Scientist: The target is a prolyl aminopeptidase from a mine drainage metagenome.

Target sequence: MPIATATISPPCSSAPPPEAAEEIAQANRAMVANAAPALRARLRTLTRARAFDSPEYANLVDRITAPFQMRFLTHPHPDWTATRTAPSVYRAMMTRSGDEFAVDGTLRRWDGRRYYRDITVPTLVLAGKYDVFLTASIEMDQRIEPAHLRILPRSSHLAILEQPREFLGTVREFLNDVTGD

Starting binder: MENMSLEEILEELAKEFEKATKKLKEKDKERGDSSSSSSSSSYEFRLRISPDLFVYLKLKYKNGKPDELIKSPYF

Backbone model:
Amino acid sequence: MPIATATISPPCSSAPPPEAAEEIAQANRAMVANAAPALRARLRTLTRARAFDSPEYANLVDRITAPFQMRFLTHPHPDWTATRTAPSVYRAMMTRSGDEFAVDGTLRRWDGRRYYRDITVPTLVLAGKYDVFLTASIEMDQRIEPAHLRILPRSSHLAILEQPREFLGTVREFLNDVTGD
Amino acid sequence: MENMSLEEILEELAKEFEKATKKLKEKDKERGDSSSSSSSSSYEFRLRISPDLFVYLKLKYKNGKPDELIKSPYF
């Protein structure tokens, strides 16, 4: 399991990481808090019952998270669903209990943000306006000295799919700036 | 239509990266940039789409010439 190498420097562009378990925990709380009261109540019931493998739980998780991951996708995007890591690996790393809104796997104490100061290459931080990790992207911009933040107004977590032309244009502008001096 | 597959988007990103590294290599030859003046240099592009989806491109130059393009696998 390549867990120990997850502390490498953030990428030059695109959707901001979470780079720390705390950022994931904050995002999870925000997504749950945004859900309609009935959905939150049902989530509590299924969580108490530990019904994490049930189809109803999977559906509920999707309903709670989609506004922050796929807010502007007009239909399911098959490429995204085909790219997931093996479920058993994901669960071991992120949520050992199976609670999709807990951070209790092997990465629960991970904090890659301590490496932000070591990043000396030009860095683009690209975030969707409705990405639950927008705050994490702002922290990257503040703590990575050569970072430049760009926010896409009609995007959430999957900005590369939600606004592909604007995504590509932003990357192109960044690369032109880096190469044009 | 504005809909692009992930593969099409990543292909376009790779093209933009390659174009940019050629410009950087030309600039390094003209200016003798000390940070890239070694006999060997490389340029990296890292894109993190999600905790379990990365795009990593690296183009290595040796003695001012392209030597190796490294691409990470997609999940």

Colleague: All structures and binding outcomes here are computed predictions, not measurements.

Scientist: The first design swaps E12V and S50V in the binder. E12 lies against the target's L168, and S50 against its W80. Can you tell me whether this damages the interface?

Colleague: No, predicted binding holds. V12 still covers L168, so that contact seems not to need a charge, while V50 leaves W80 and grazes the target's P16 and P18. The starting binder remains our reference.

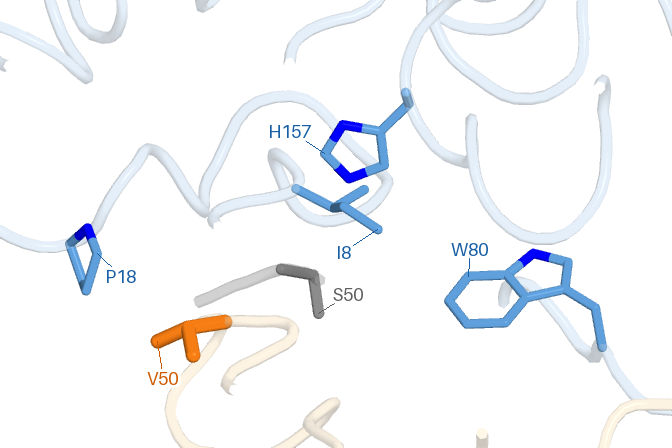
S50V near target P18 and W80, with the old side chain gray, the new one orange and target residues blue. The close-ups each come from a single predicted structure, whose polar contacts are dashed; the text counts only contacts that most of the models share.

Scientist: Next are R46W and R48Y, on the binder's first strand. R46 pairs backbones with target S13, while R48 hydrogen-bonds to P18's backbone and forms a salt bridge with E19. True or false: this design is predicted to bind less tightly than the reference.

Colleague: False; it is predicted to bind more tightly and becomes the reference. The binder shifts, W46 and Y48 pairing backbones with target T7 and T5. W46 also rests on P11, and Y48 on T5, P17 and P18. Aromatic rings stack well against prolines, which may explain the gain, though neither swap is isolated.

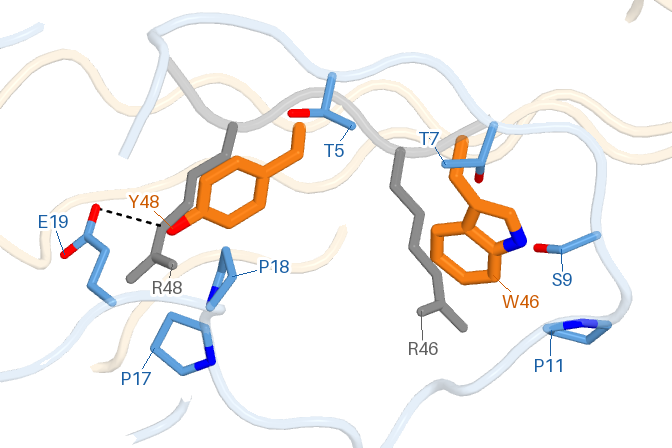
R46W and R48Y with target T5, T7, P11, P17 and P18.

Scientist: Is it predicted to bind better or worse after E44R and D52E? Strand residue E44 pairs backbones with target S9, and loop residue D52 forms a salt bridge with target R84.

Colleague: Worse, the prediction suggests. The binder sits differently, with R44 against target T5 and E52 against W80. Losing either original interaction could be responsible.

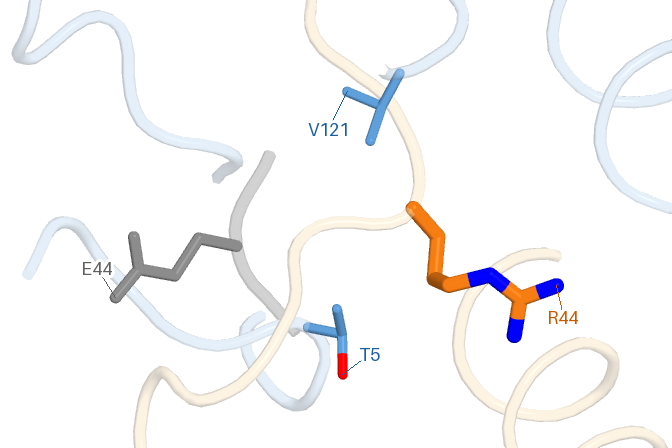
E44R near target T5 and V121, with the old binder overlaid on the new pose.

Scientist: In the binder's helix, E16 forms a salt bridge with target R172, and K27 touches T179 and bonds to its backbone. Do E16L and K27Q harm the interface?

Colleague: No, binding is expected to hold, and the reference stays. L16 nestles against target L168, V171 and R172, and Q27 keeps the backbone bond. Nonpolar contact may make up for the missing salt bridge.

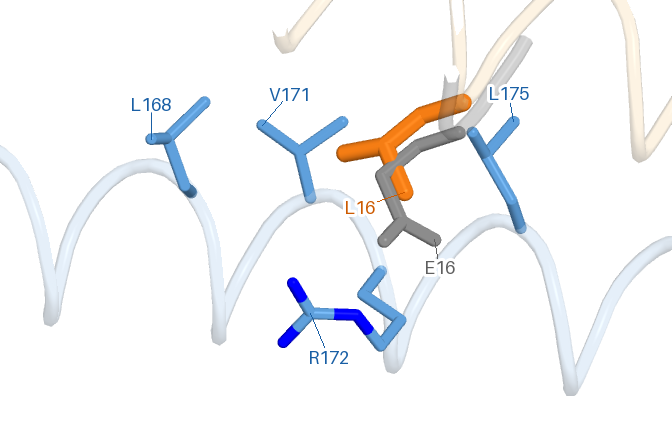
E16L beside target L168, V171 and R172.

Scientist: Now A20V and K60L. Helix residue A20 touches target L175, while K60, on the second strand, has no lasting contact. True or false: predicted binding weakens.

Colleague: True, as modelled. V20 reaches target L175 and T179, L60 brushes I3, and the binder adopts another pose. Valine may be too bulky there, but K60L could also contribute.

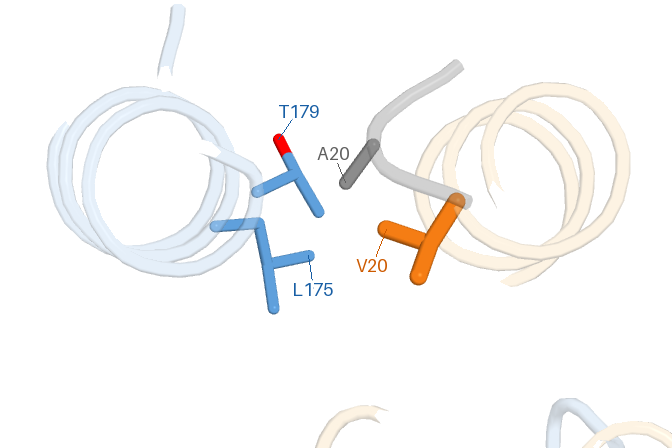
A20V beside target L175 and T179.

Scientist: Better or worse after I9E and E44L? Helix residue I9 sits among target I160, P164 and L168, and E44 has its backbone pairing with S9.

Colleague: Far worse, by prediction. In a different pose, E9 keeps target L168 and bonds with R172, including a salt bridge, but leaves I160 and P164. L44 only skims V121 and P122. A charge probably suits that hydrophobic patch poorly, though the swap at 44 may cost too.

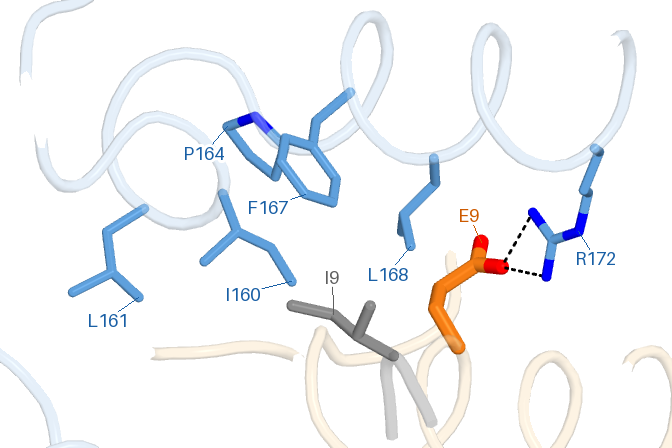
I9E with target I160, P164, L168 and R172.

Scientist: Loop residue P51 leans on target W80 and T81, and strand residue K58 bonds to the backbone of target A15. Do P51G and K58Y damage the interface?

Colleague: Yes, modelled binding suffers. The binder shifts, G51 scarcely reaches target H157, and Y58 finds no stable partner. Glycine removes the ring that met W80 and probably loosens the loop, although the lost A15 bond may matter as well.

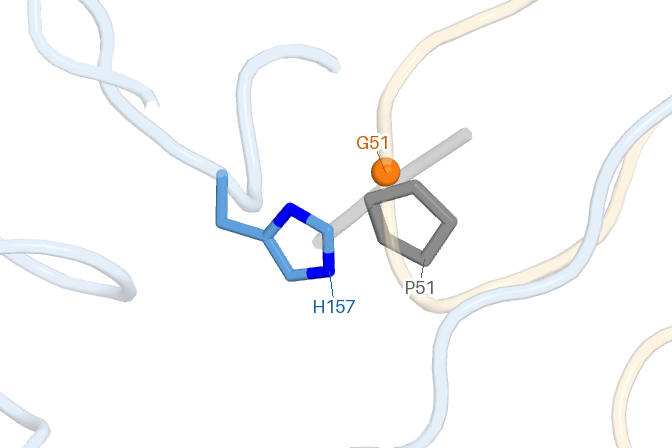
P51G near target H157, with the old binder overlaid on the new pose.

Scientist: Take E2Y and L13E. E2 grazes target P164 and R165, and helix residue L13 lies against F167, L168 and V171. True or false: this is expected to bind less tightly.

Colleague: True, and the predicted loss is large. The binder can no longer be placed reliably, so there are no new contacts to trust. I suspect the cost of burying a carboxylate among those nonpolar side chains, though E2Y isn't cleared.

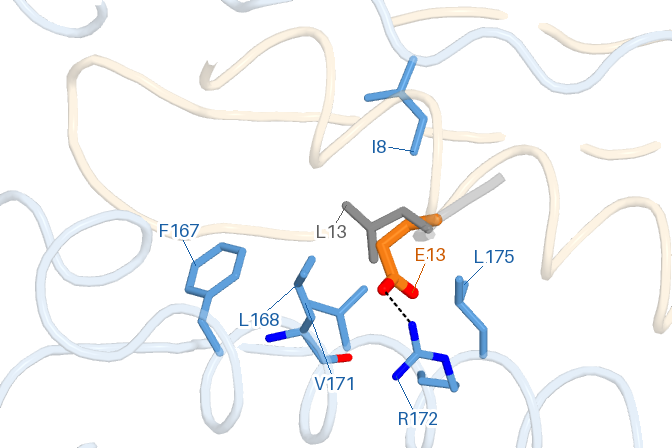
L13E with target F167, L168 and V171.

Scientist: How about E16K and F17N, better or worse? E16 has the salt bridge to target R172, and F17 rests on target L175.

Colleague: Much worse in the prediction, again without a dependable placement. Leucine was tolerated at 16, so the missing bridge alone seems insufficient. Lysine could repel R172, and asparagine gives up a large hydrophobic surface.

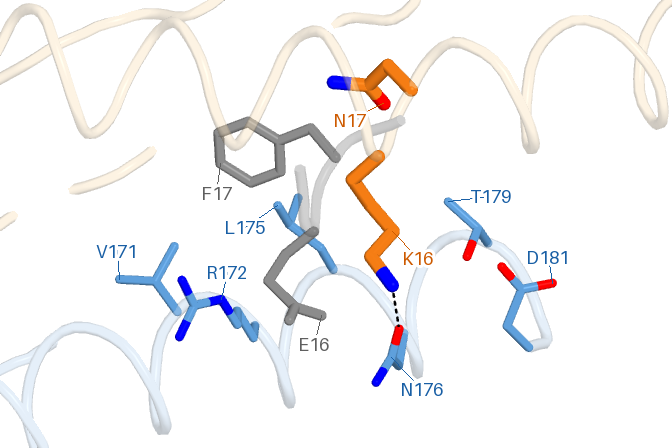
E16K and F17N with target R172 and L175.

Scientist: Helix residue K23 bonds to target N176 and touches T179, while Y48 lies along T5, P17 and P18. Do K23Y and Y48R hurt the interface?

Colleague: Yes, binding is expected to suffer. The pose shifts, and Y23 touches target T179 and bonds to its backbone. R48 meets I3 and regains the E19 salt bridge, but loses the T5 pairing and proline contacts. That fits a preference for tyrosine at 48 without proving it.

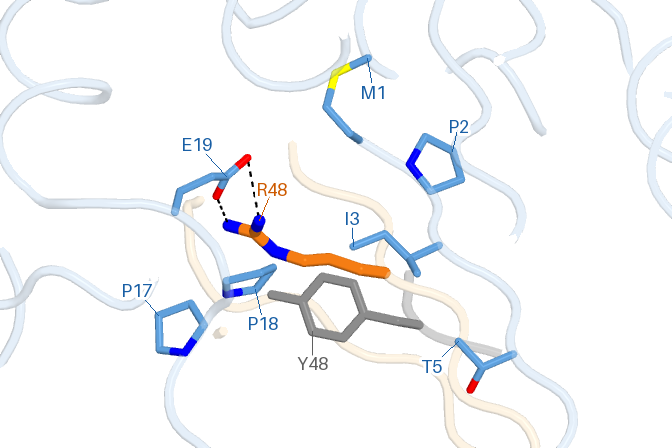
Y48R with target I3, T5, P17, P18 and E19.

Scientist: Next, A20L and Y74F. A20 touches target L175, and Y74, near the binder's end, contacts V89, Y90 and M93. True or false: computed binding weakens.

Colleague: True, the prediction is weaker. The binder moves, L20 hardly reaches target L175 and T179, and F74 has no lasting contact. Both designs that enlarge A20 fare worse, hinting at limited room, though each carries another swap.

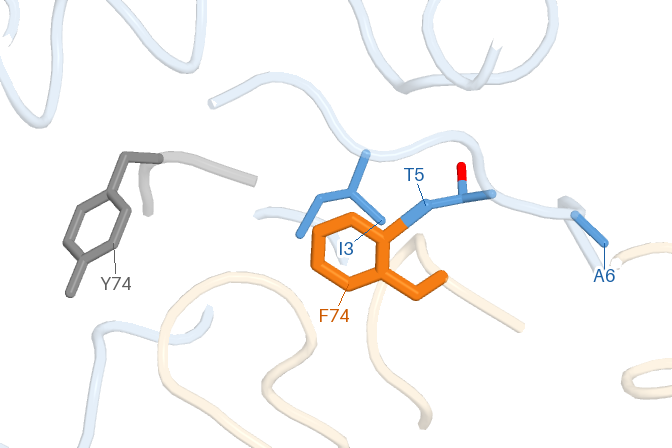
Y74F with target I3, T5 and A6, the old binder overlaid on the new pose.

Scientist: Better or worse with L47M and Y74M? Strand residue L47 lightly touches target A4, T5 and F167, and Y74 has the contacts just mentioned.

Colleague: Neither; predicted binding is similar, so the reference stands. M47 brushes target T5, and M74 fits against Y90, M93 and M94. Flexible methionine seems to serve this hydrophobic patch, suggesting tyrosine's hydroxyl is dispensable.

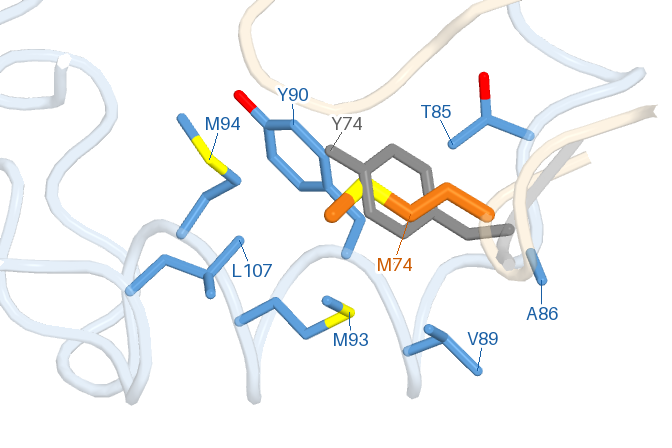
Y74M beside target Y90, M93 and M94.

Scientist: Loop residue S42 has no lasting contact, and L53, in another loop, touches target I24 and F133. Do S42E and L53K damage the interface?

Colleague: No, they are predicted to benefit binding, and this becomes the reference. K53 keeps target I24 and hydrogen-bonds to Y90 and the backbone of E100. Elsewhere, binder M4 and L6 gain backbone bonds to target H77 and D79. Lysine plausibly helps by combining a nonpolar stem with a polar tip. E42 stays unengaged, though an indirect effect is possible.

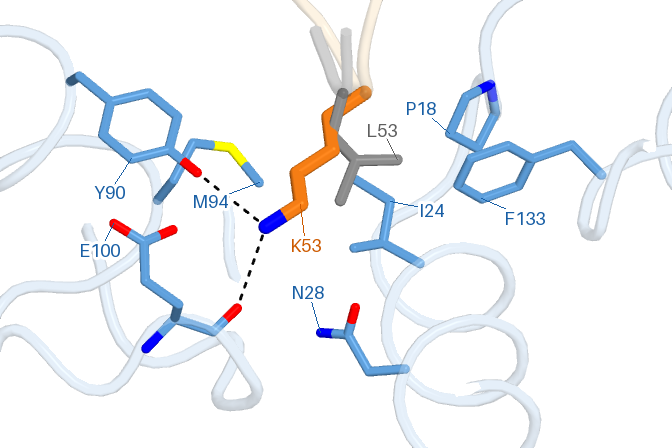
L53K with target I24, Y90, E100 and F133.

Scientist: Now E44V and I49L, both on the first strand. E44 has no stable contact in this reference, and I49 rests on target I160. True or false: modelled binding is less tight.

Colleague: True, by a wide predicted margin. V44 skims target T7, I8 and S9, and L49 only grazes H157 and I160. As the pose shifts, binder S50 loses its bond to target H157, and P51 leaves W80. Isoleucine's shape may matter, but E44V could equally be responsible.

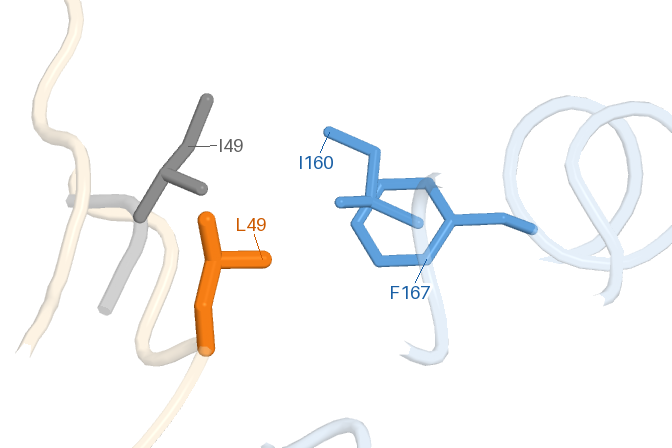
I49L near target I160 and F167, with the old binder overlaid on the new pose.

Scientist: Better or worse after E2D and D52L? E2 brushes target R165, while D52 now hydrogen-bonds to target Q69 and, through the backbone, H157.

Colleague: Worse, going by the prediction. D2 gains a salt bridge with target R165, but L52 loses both bonds and just grazes Y90. Leucine cannot replace aspartate's side-chain hydrogen bonding, a plausible cause.

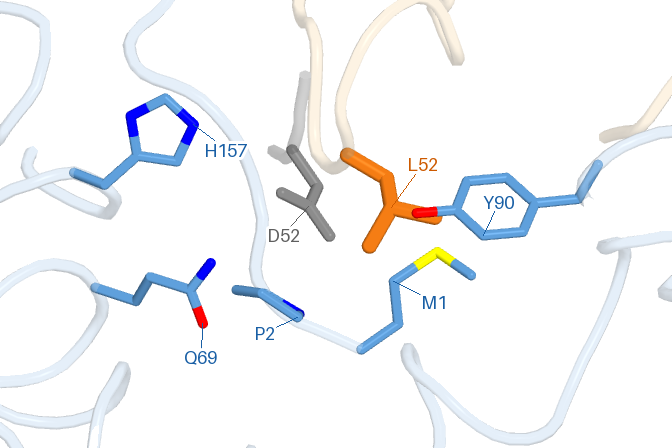
D52L with target Q69, Y90 and H157.

Scientist: Pair E2D with Y56E. E2 lightly touches target R165, and Y56, on the second strand, has no lasting contact. Is the interface damaged?

Colleague: Yes, computed binding suffers. The pose shifts, D2 again bridges to target R165, and E56 meets P17 close to E19, where like charges may repel. Both E2D designs also lose the binder's M4 and P51 bonds to target H77 and H157, so that swap may not be harmless.

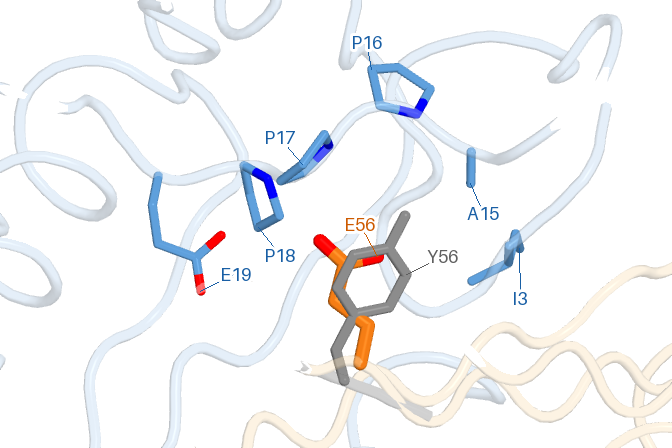
Y56E near target P17 and E19.

Scientist: Consider E7D, in the helix, with E44V. Neither original residue has a stable target contact. True or false: this is predicted to bind less tightly.

Colleague: True, predicted binding falls sharply. D7 remains unengaged and V44 skims target T7 and S9. The binder shifts, losing contacts with target H77, H157 and L175. E44V is common to two large losses, making it the main suspect, but its own contacts don't explain why.

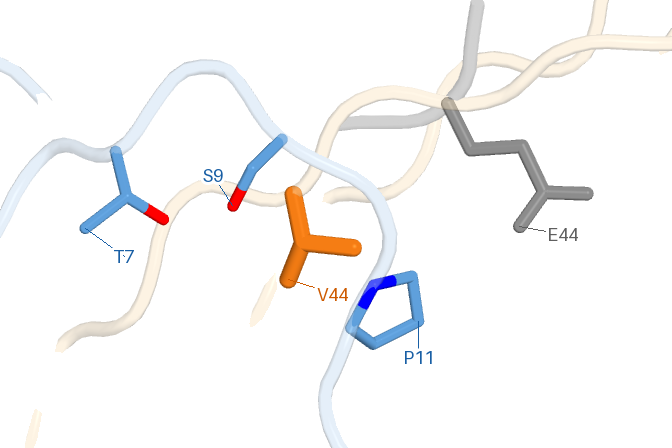
E44V near target T7, S9 and P11, with the old binder overlaid on the new pose.

Scientist: Which design is best overall?

Colleague: The one carrying S42E, R46W, R48Y and L53K, which is predicted to bind better than the start, with a confidently modelled interface.

Final binder: MENMSLEEILEELAKEFEKATKKLKEKDKERGDSSSSSSSSEYEFWLYISPDKFVYLKLKYKNGKPDELIKSPYF

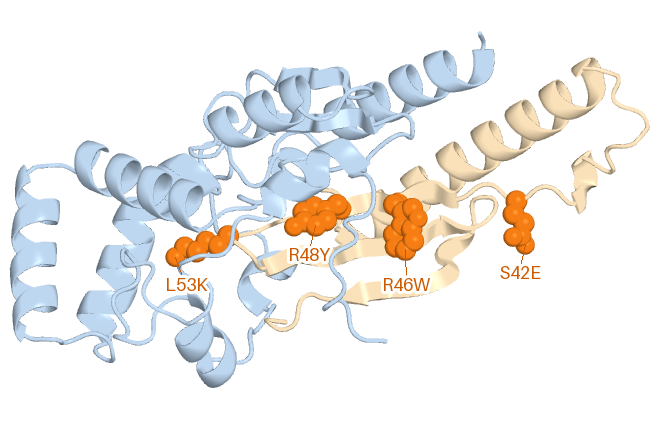
The final complex, with the target pale blue, the binder pale orange and side chains that differ from the start as orange spheres.

Scientist: So what does this target want from a binder?

Colleague: The predictions favor hydrophobic binder residues I9, L13 and F17 along target I160, P164, F167, L168, V171 and L175, with a small residue at 20. Position 16 accepts glutamate or leucine beside target R172. Aromatics at 46 and 48 accompany a gain, although neither keeps a steady contact in the final model.

They also favor I49 against target I160, followed by a loop that bonds to H157 through the backbone. There, binder P51 meets target W80, D52 bonds to Q69, and K53 reaches Y90 and E100, while F54 lies among I24, M94, L107 and W110. Tyrosine or methionine at 74 covers target Y90 and M93.

They disfavor acids at 9 and 13, lysine at 16 together with asparagine at 17, glycine at 51, an acid near target E19, and replacing E44 or D52. Since every swap comes paired, each of these preferences remains an inference.